# Designing a nanobody against a DUF1819 family protein

The target is a DUF1819 family protein from Liquorilactobacillus.

Target sequence: MAKYSASIVSHALWFSEFKEYLNLYLAEKTIDEINELSDDENFLQLKTKKRARQVSRILGNRIQKIDKSILKLFPQLDVSNQKIVDLLGIMLNSQLFSEFLYETYRQEMILGDMKLENFEIQSFFNQKQMENKQVEAWTDQTIKRLKGSFKTFLREASLTKPAKDYDIVTPVLLDHRLHNLMLQHNLEYYLAALEGH

Starting nanobody, numbered sequentially along the chain: QVQLVESGGGLVQAGGSLRLSCAASGSIFSSYPIGWYRQAPGKQRDFLAVIKPDGATKYADSVKGRFTISRDNAKNTAYLQMNSLKVEDTAVYYCAAADYKYTGQAYWGQGTQVTVSS

Co-folded model of the target and the binder:
């Protein structure tokens, strides 16, 4: 049985912060050193000391899951592809969000009309609740917040564009070097989710 | 492997009704979203409707209110009930299924002709 977490309801792409964090990591600072720098200096310029600690650790977790060859490519990528590397970090730390992209977002590209509607997002959670006792126990409020978070991640990564009654699916054009590195590192599941294969 | 066969096409007068069937072979029909599409000569294939494994449905604006998609998992069959047919609905109609959880493989039927006469 998959074990899911609802903790990402308070998360964001944090693209600007991710770039700053990654710059230090690529300059050979360790995750521990960067987190300590965040604690001491709030270099991410977040509103509270508590928030600075929280966001710094989340960003560190994303970077730890991404192969260094992909991270080294990051500065050479356009903004679209850079956002996808950040999003990949979220996917690698959240099985639920990865499955949402693979099963629901991708379906719009395979069989759908490139329109991601609220009922389709609800259908994803309905299915997970039928399959998983942990998800079955989540409150309607938790599900509502997760739906909002998933829509926001997609919009911030430019994988959707909001419209009146739905989000328009706008698939990324992956840089061929990023695509090839993802294949080399056995990330076919994530490529399929992003490209609609 | 999933194989899909459409049936129920034919000639019908404008304003009439027709029910298309999509019979599937394979043990995992109930796990797949099933969609209906159509293609008129010289045009691109159009999305019409999809029914998800949980029963949720979506329709193209051009057919909303006139067409109804349904499924009978015990019979491994999906249906498209088409009412208030127009000459513009003349096309070859296709059903499709996708293995959305694992391979992403889409399976297409051979199509059934629907001709709407004035």
């Amino acid at each position: 049985m998959a074990k899911y977490s609802a903790s990402i309801v308070s998360h964001a792409l944090w693209f600007s912060e991710f770039k700053e964090y990654l710059n230090l990591y690529l300059a050979e600072k360790t995750i521990d050193e960067i987190n300590e720098l965040s604690d001491d200096e709030n270099f991410l310029q977040l509103k509270t000391k508590k928030r600075a600690r929280q966001v710094s650790r989340i960003l560190g977790n994303r970077i730890q899951k991404i192969d260094k060859s992909i991270l080294k490519l990051f500065p050479q990528l356009d903004v679209s592809n850079q956002k996808i590397v950040d999003l990949l970090g979220i996917m690698l730390n959240s099985q639920l969000f990865s499955e949402f992209l693979y099963e629901t977002y991708r379906q719009e590209m395979i069989l759908g009309d490139m329109k991601l509607e609220n009922f389709e997002i609800q259908s994803f959670f309905n299915q997970k609740q039928m399959e998983n006792k942990q998800v079955e126990a989540w409150t309607d409020q938790t599900i509502k917040r997760l739906k909002g978070s998933f829509k926001t991640f997609l919009r911030e990564a430019s994988l959707t564009k909001p419209a009146k009654d739905y989000d328009i699916v706008t698939p990324v054009l992956l840089d061929h070097r990023l695509h090839n590195l993802m294949l080399q590192h056995n990330l076919e599941y994530y490529l399929a989710a992003l490209e609609g294969h | 492997q999933v194989q899909l066969v459409e049936s129920g096409g034919g000639l019908v007068q404008a304003g009439g009704s027709l029910r298309l069937s999509c019979a599937a072979s394979g043990s995992i029909f109930s796990s797949y979203p099933i969609g209906w599409y159509r293609q008129a000569p010289g045009k691109q294939r159009d999305f019409l409707a999809v029914i998800k494994p949980d029963g949720a449905t979506k329709y193209a604006d051009s057919v909303k209110g006139r067409f109804t998609i349904s499924r009978d998992n015990a019979k491994n069959t999906a249906y498209l009930q088409m009412n208030s047919l127009k000459v513009e609905d003349t096309a070859v109609y296709y059903c499709a299924a996708a293995d959305y959880k694992y391979t992403g493989q889409a399976y297409w039927g051979q199509g059934t002709q629907v001709t709407v006469s004035s």

All structures and binding outcomes here are computational estimates, and none has been measured.

## CDR3 and CDR2

Trial 1. Are A96S, Y102W and A106G, all in CDR3, an improvement or a regression from the starting design?

Prediction: A large regression. Binder Y102 hydrogen-bonds through its backbone to the target's own Y102, while the alanines only graze target L111 and I110. The variant has no reliable pose, so its contacts cannot explain the loss. The start remains the current lead.

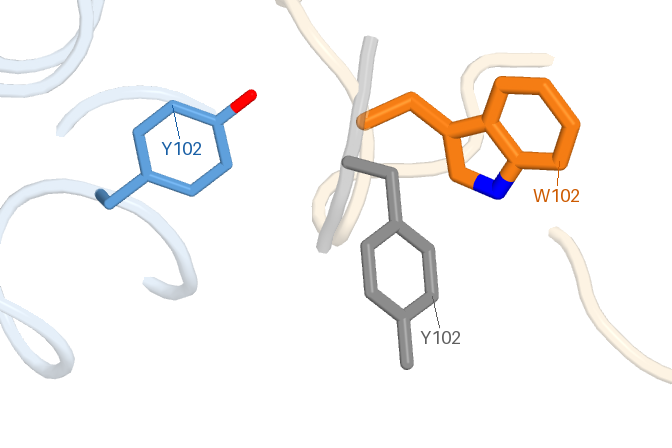
Y102W beside target Y102, with the old side chain gray, the new one orange and the target blue. Dashes in these pictures mark polar contacts in a single prediction; only those that persist from model to model count as bonds in the text.

Trial 2. How does binding respond to D54Q and K58Y in CDR2, with T103G in CDR3?

Prediction: It is severely impaired. Binder D54 hydrogen-bonds to target S123, and T103's backbone to target R106. Binder K58 forms salt bridges with target E108, D113 and E120. No credible pose emerges. Removing a positive charge from that acidic cluster is a plausible cause, though not an isolated one.

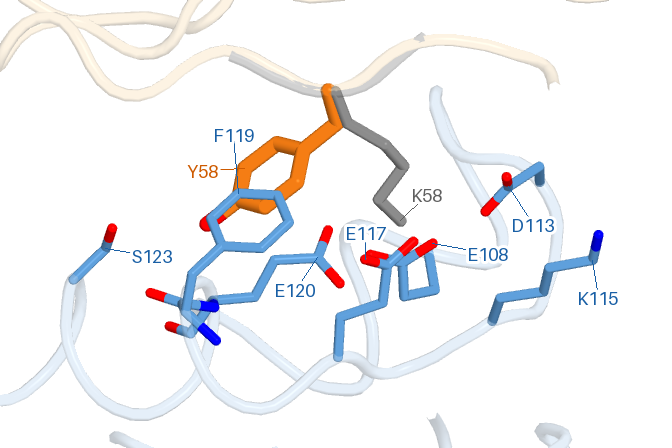
K58Y overlaid on the earlier pose, near target E108, D113 and E120.

Trial 3. Is there any binding benefit from A56V, K101A and T103L?

Prediction: None; the set is a liability. Binder V56 reaches target S123 as well as F119, and L103 trades a backbone bond with target R106 for one with Y102. Binder K101's salt bridge to target E131 disappears, as does K52's to E120. The new contacts apparently fail to compensate.

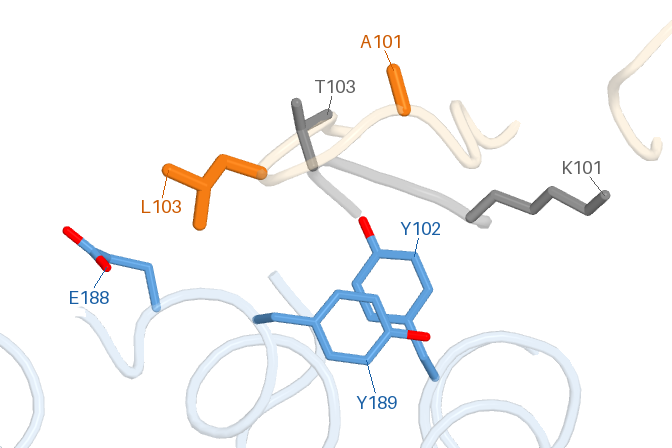
T103L and K101A near target Y102, E188 and Y189, with the old binder overlaid on the new pose.

Trial 4. Is Y102M a step up or down from the current lead?

Prediction: Neither; it performs on par and is not kept. Methionine preserves the backbone hydrogen bond to target Y102, suggesting that the binder's aromatic ring is dispensable here.

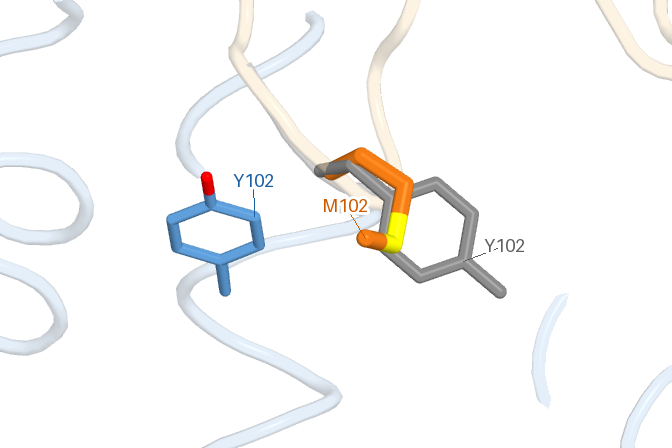
Y102M beside target Y102.

Trial 5. What do Y102F, T103F and G104P do to binding?

Prediction: They impair it. Binder F103 keeps the backbone bond to target R106, but Y100 loses its own, and F102 no longer bonds to target Y102. Replacing flexible glycine with proline may distort the loop, although either phenylalanine could contribute.

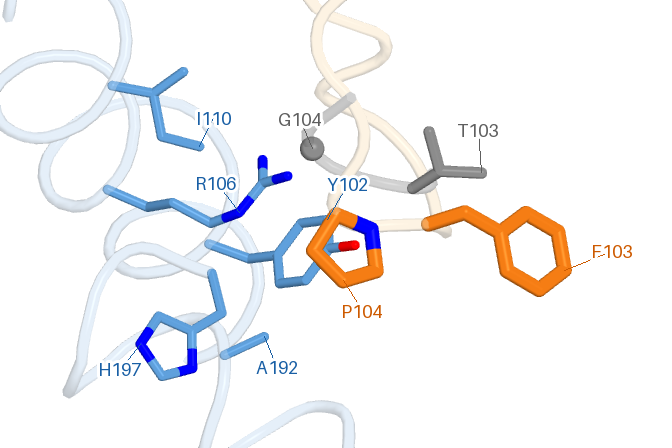
G104P and T103F near target Y102, R106 and I110.

Trial 6. Does Y100P bring any benefit?

Prediction: Yes, and it becomes the current lead. Like tyrosine, proline rests against target E103 and keeps a backbone bond to R106. It also contacts target Q107, to which binder A98 gains a backbone bond. Proline may steady CDR3 against this helix.

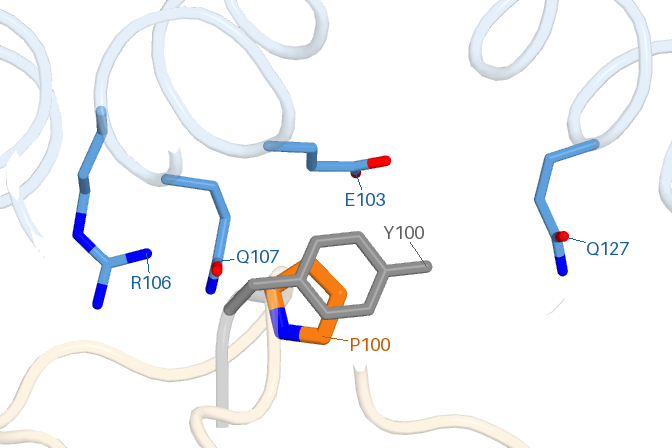
Y100P among target E103, R106 and Q107.

Trial 7. Are I28S, A98L and P100Y an improvement or a regression?

Prediction: An improvement, and all are carried forward. Binder L98 gives up alanine's backbone bond but lies against both target Q107 and L111. The restored Y100 meets target Y102 and E103, without proline's bond to R106, and binder D54 gains a hydrogen bond to target N126. Position 28, in CDR1, makes no lasting contact before or after. Leucine's larger nonpolar surface is a likely contributor, but is not tested alone.

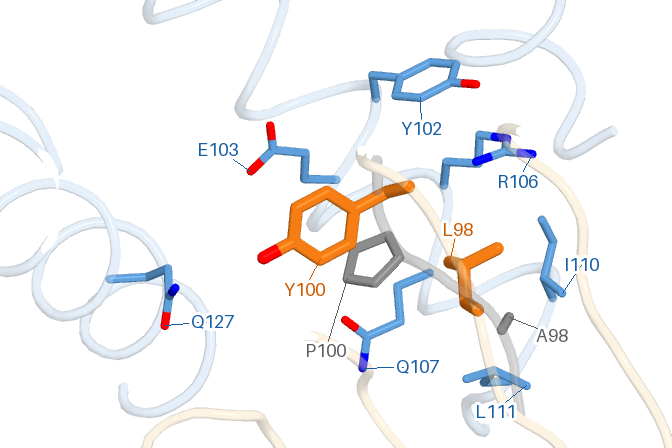
P100Y and A98L near target Y102, E103, Q107 and L111.

## The CDR loops and the target's helices

Trial 8. How would you characterise the outcome of K52L?

Prediction: Impaired binding. Binder K52 forms a salt bridge with target E120. Leucine touches E120 and F119 but cannot pair charges, and binder K58 loses some packing against E120. In this setting, the nonpolar contact seems a poor exchange.

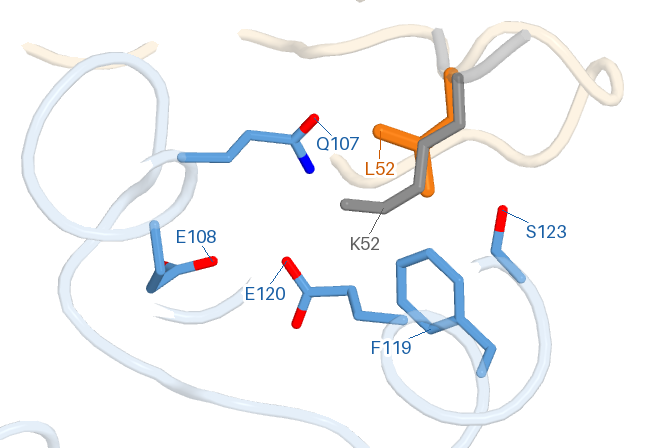
K52L beside target F119 and E120.

Trial 9. Is anything gained from P33R, A97R and Y100D?

Prediction: No, they are a serious liability. Binder P33, in CDR1, sits against target Q107 and L111, A97 grazes L111, and Y100 lies on Y102 and E103. The variant cannot be placed with confidence. Arginines may suit the nonpolar L111 poorly, and aspartate may repel E103.

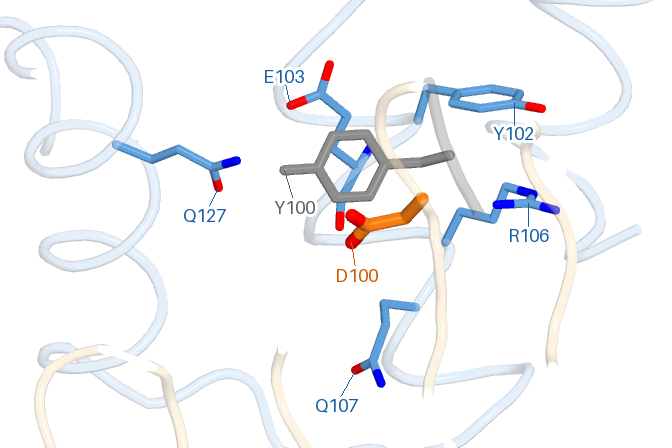
Y100D near target Y102, E103 and R106.

Trial 10. Does A56G improve on the current lead or fall behind it?

Prediction: Neither, so the lead stands. Without its methyl group, binder position 56 only brushes target F119, while binder K52 gains contact with that ring. The changes may offset each other.

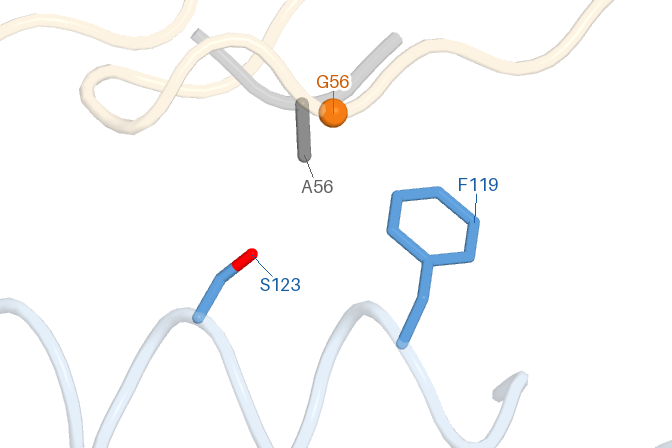
A56G beside target F119 and S123.

Trial 11. What happens to binding with P53F, L98A and G104I?

Prediction: It is greatly impaired. Binder F53 reaches target N126, Q127 and M130, where proline only skimmed Q127. However, A98 loses leucine's contact with target Q107, I104 loses glycine's backbone bond to R106, and binder P33 leaves target L111. The added surface apparently cannot offset these losses.

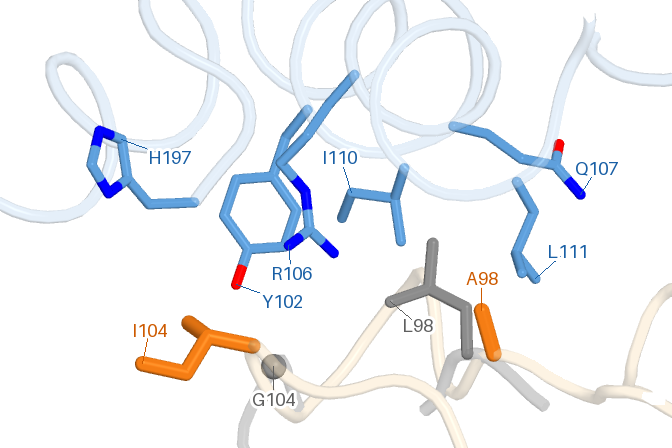
G104I and L98A near target R106, Q107 and L111.

Trial 12. Any benefit from K52H?

Prediction: No benefit, no harm, and it is not adopted. Histidine replaces the salt bridge with hydrogen bonds to target Q107 and E120, and also touches S123. Polar bonding can apparently stand in for the charge pair.

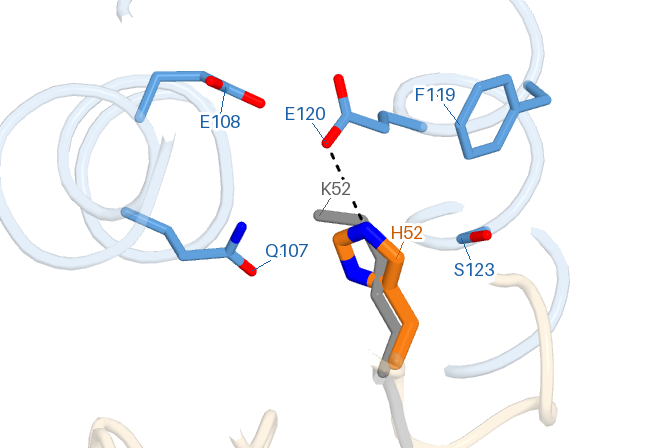
K52H among target Q107, E120 and S123.

Trial 13. Do K52I, K58N and G104L advance the design or set it back?

Prediction: A large setback. The binder loses both lysines that pair with target E120, along with the glycine whose backbone bonds to target R106. No dependable pose remains, so the blame cannot be divided.

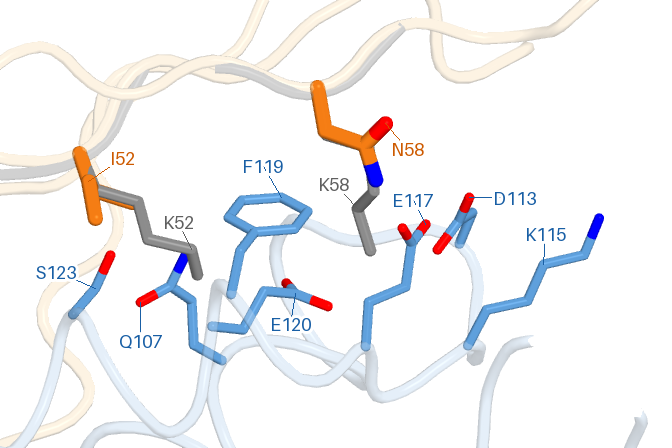
K58N and K52I overlaid on the earlier pose, near target D113, F119 and E120.

Trial 14. How does binding fare with S31I, K52L and A56G?

Prediction: It improves, and this becomes the current lead. Binder I31, in CDR1, brushes target Q127, where serine had no steady contact. L52 again trades the E120 salt bridge for contact with target F119, which G56 hardly touches. Alone, K52L is unfavorable and A56G neutral. Glycine may make room for leucine, or isoleucine may help, but the contacts do not settle it.

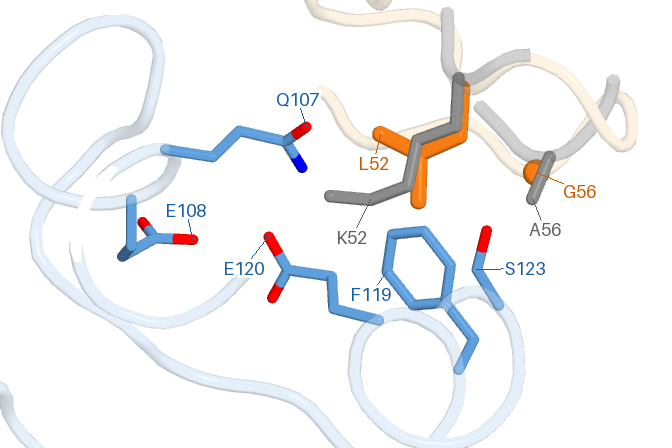
K52L and A56G near target F119, E120 and S123.

Trial 15. Do P53K, L98R and Y100F offer any benefit?

Prediction: None; they are a major liability. Binder K53 settles against target Q127, but R98 retains only a faint touch on L111. F100 lacks the hydroxyl and loses Y100's hydrogen bond to target E131, reaching Q107, I110 and L111 instead. The pose shifts, and binder P33 leaves Q107 and L111. A charge beside L111 may be disruptive. The lead stands.

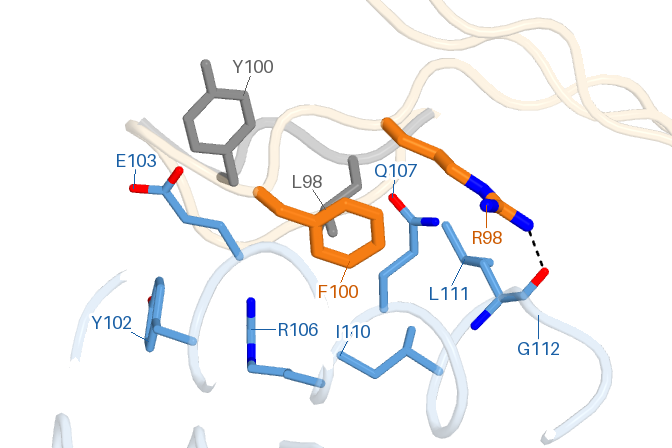
Y100F and L98R near target E103, Q107, I110 and L111.

Trial 16. Are D54S, G56N and K58R an improvement or a regression?

Prediction: A large regression, with no trustworthy pose. Binder D54 hydrogen-bonds to target S123 and N126, G56 borders F119, and K58 sits in the acidic cluster. Arginine preserves the charge, so charge alone seems insufficient, though the other replacements could be responsible.

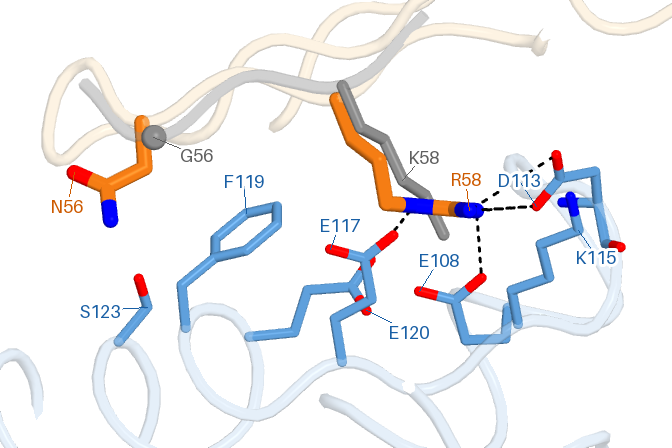
K58R and G56N near target E108, D113, F119 and E120.

## The whole interface

The best design comes from trial 14 and is predicted to bind far better than the start, with a confidently modelled interface. It carries I28S, S31I, K52L, A56G and A98L.

Final sequence: QVQLVESGGGLVQAGGSLRLSCAASGSSFSIYPIGWYRQAPGKQRDFLAVILPDGGTKYADSVKGRFTISRDNAKNTAYLQMNSLKVEDTAVYYCAALDYKYTGQAYWGQGTQVTVSS

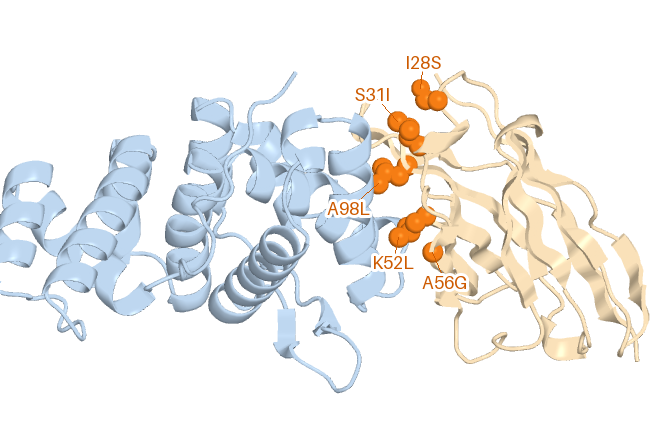
The final complex, with the target pale blue, the binder pale orange and side chains that differ from the start as orange spheres.

What does this target want? The predictions favor nonpolar cover around target L111, supplied by binder P33, L98 and framework Y37 and F47. They favor lysine at binder 58, which pairs with target E108, D113 and E120 and bonds to the backbone of loop residue K115. Binder D54 supplies hydrogen bonds to target S123 and N126, while Y100 and K101 engage target E131.

Elsewhere there is latitude. Binder 102 tolerates methionine, and 100 can take proline when 98 is alanine. Position 52 accepts lysine or histidine, with leucine favored only alongside I31 and G56.

The predictions discourage arginine near target L111, replacing binder K58 or D54, and replacing G104, whose backbone bonds to target R106. Each of these warnings rests on grouped replacements, so the individual costs remain uncertain.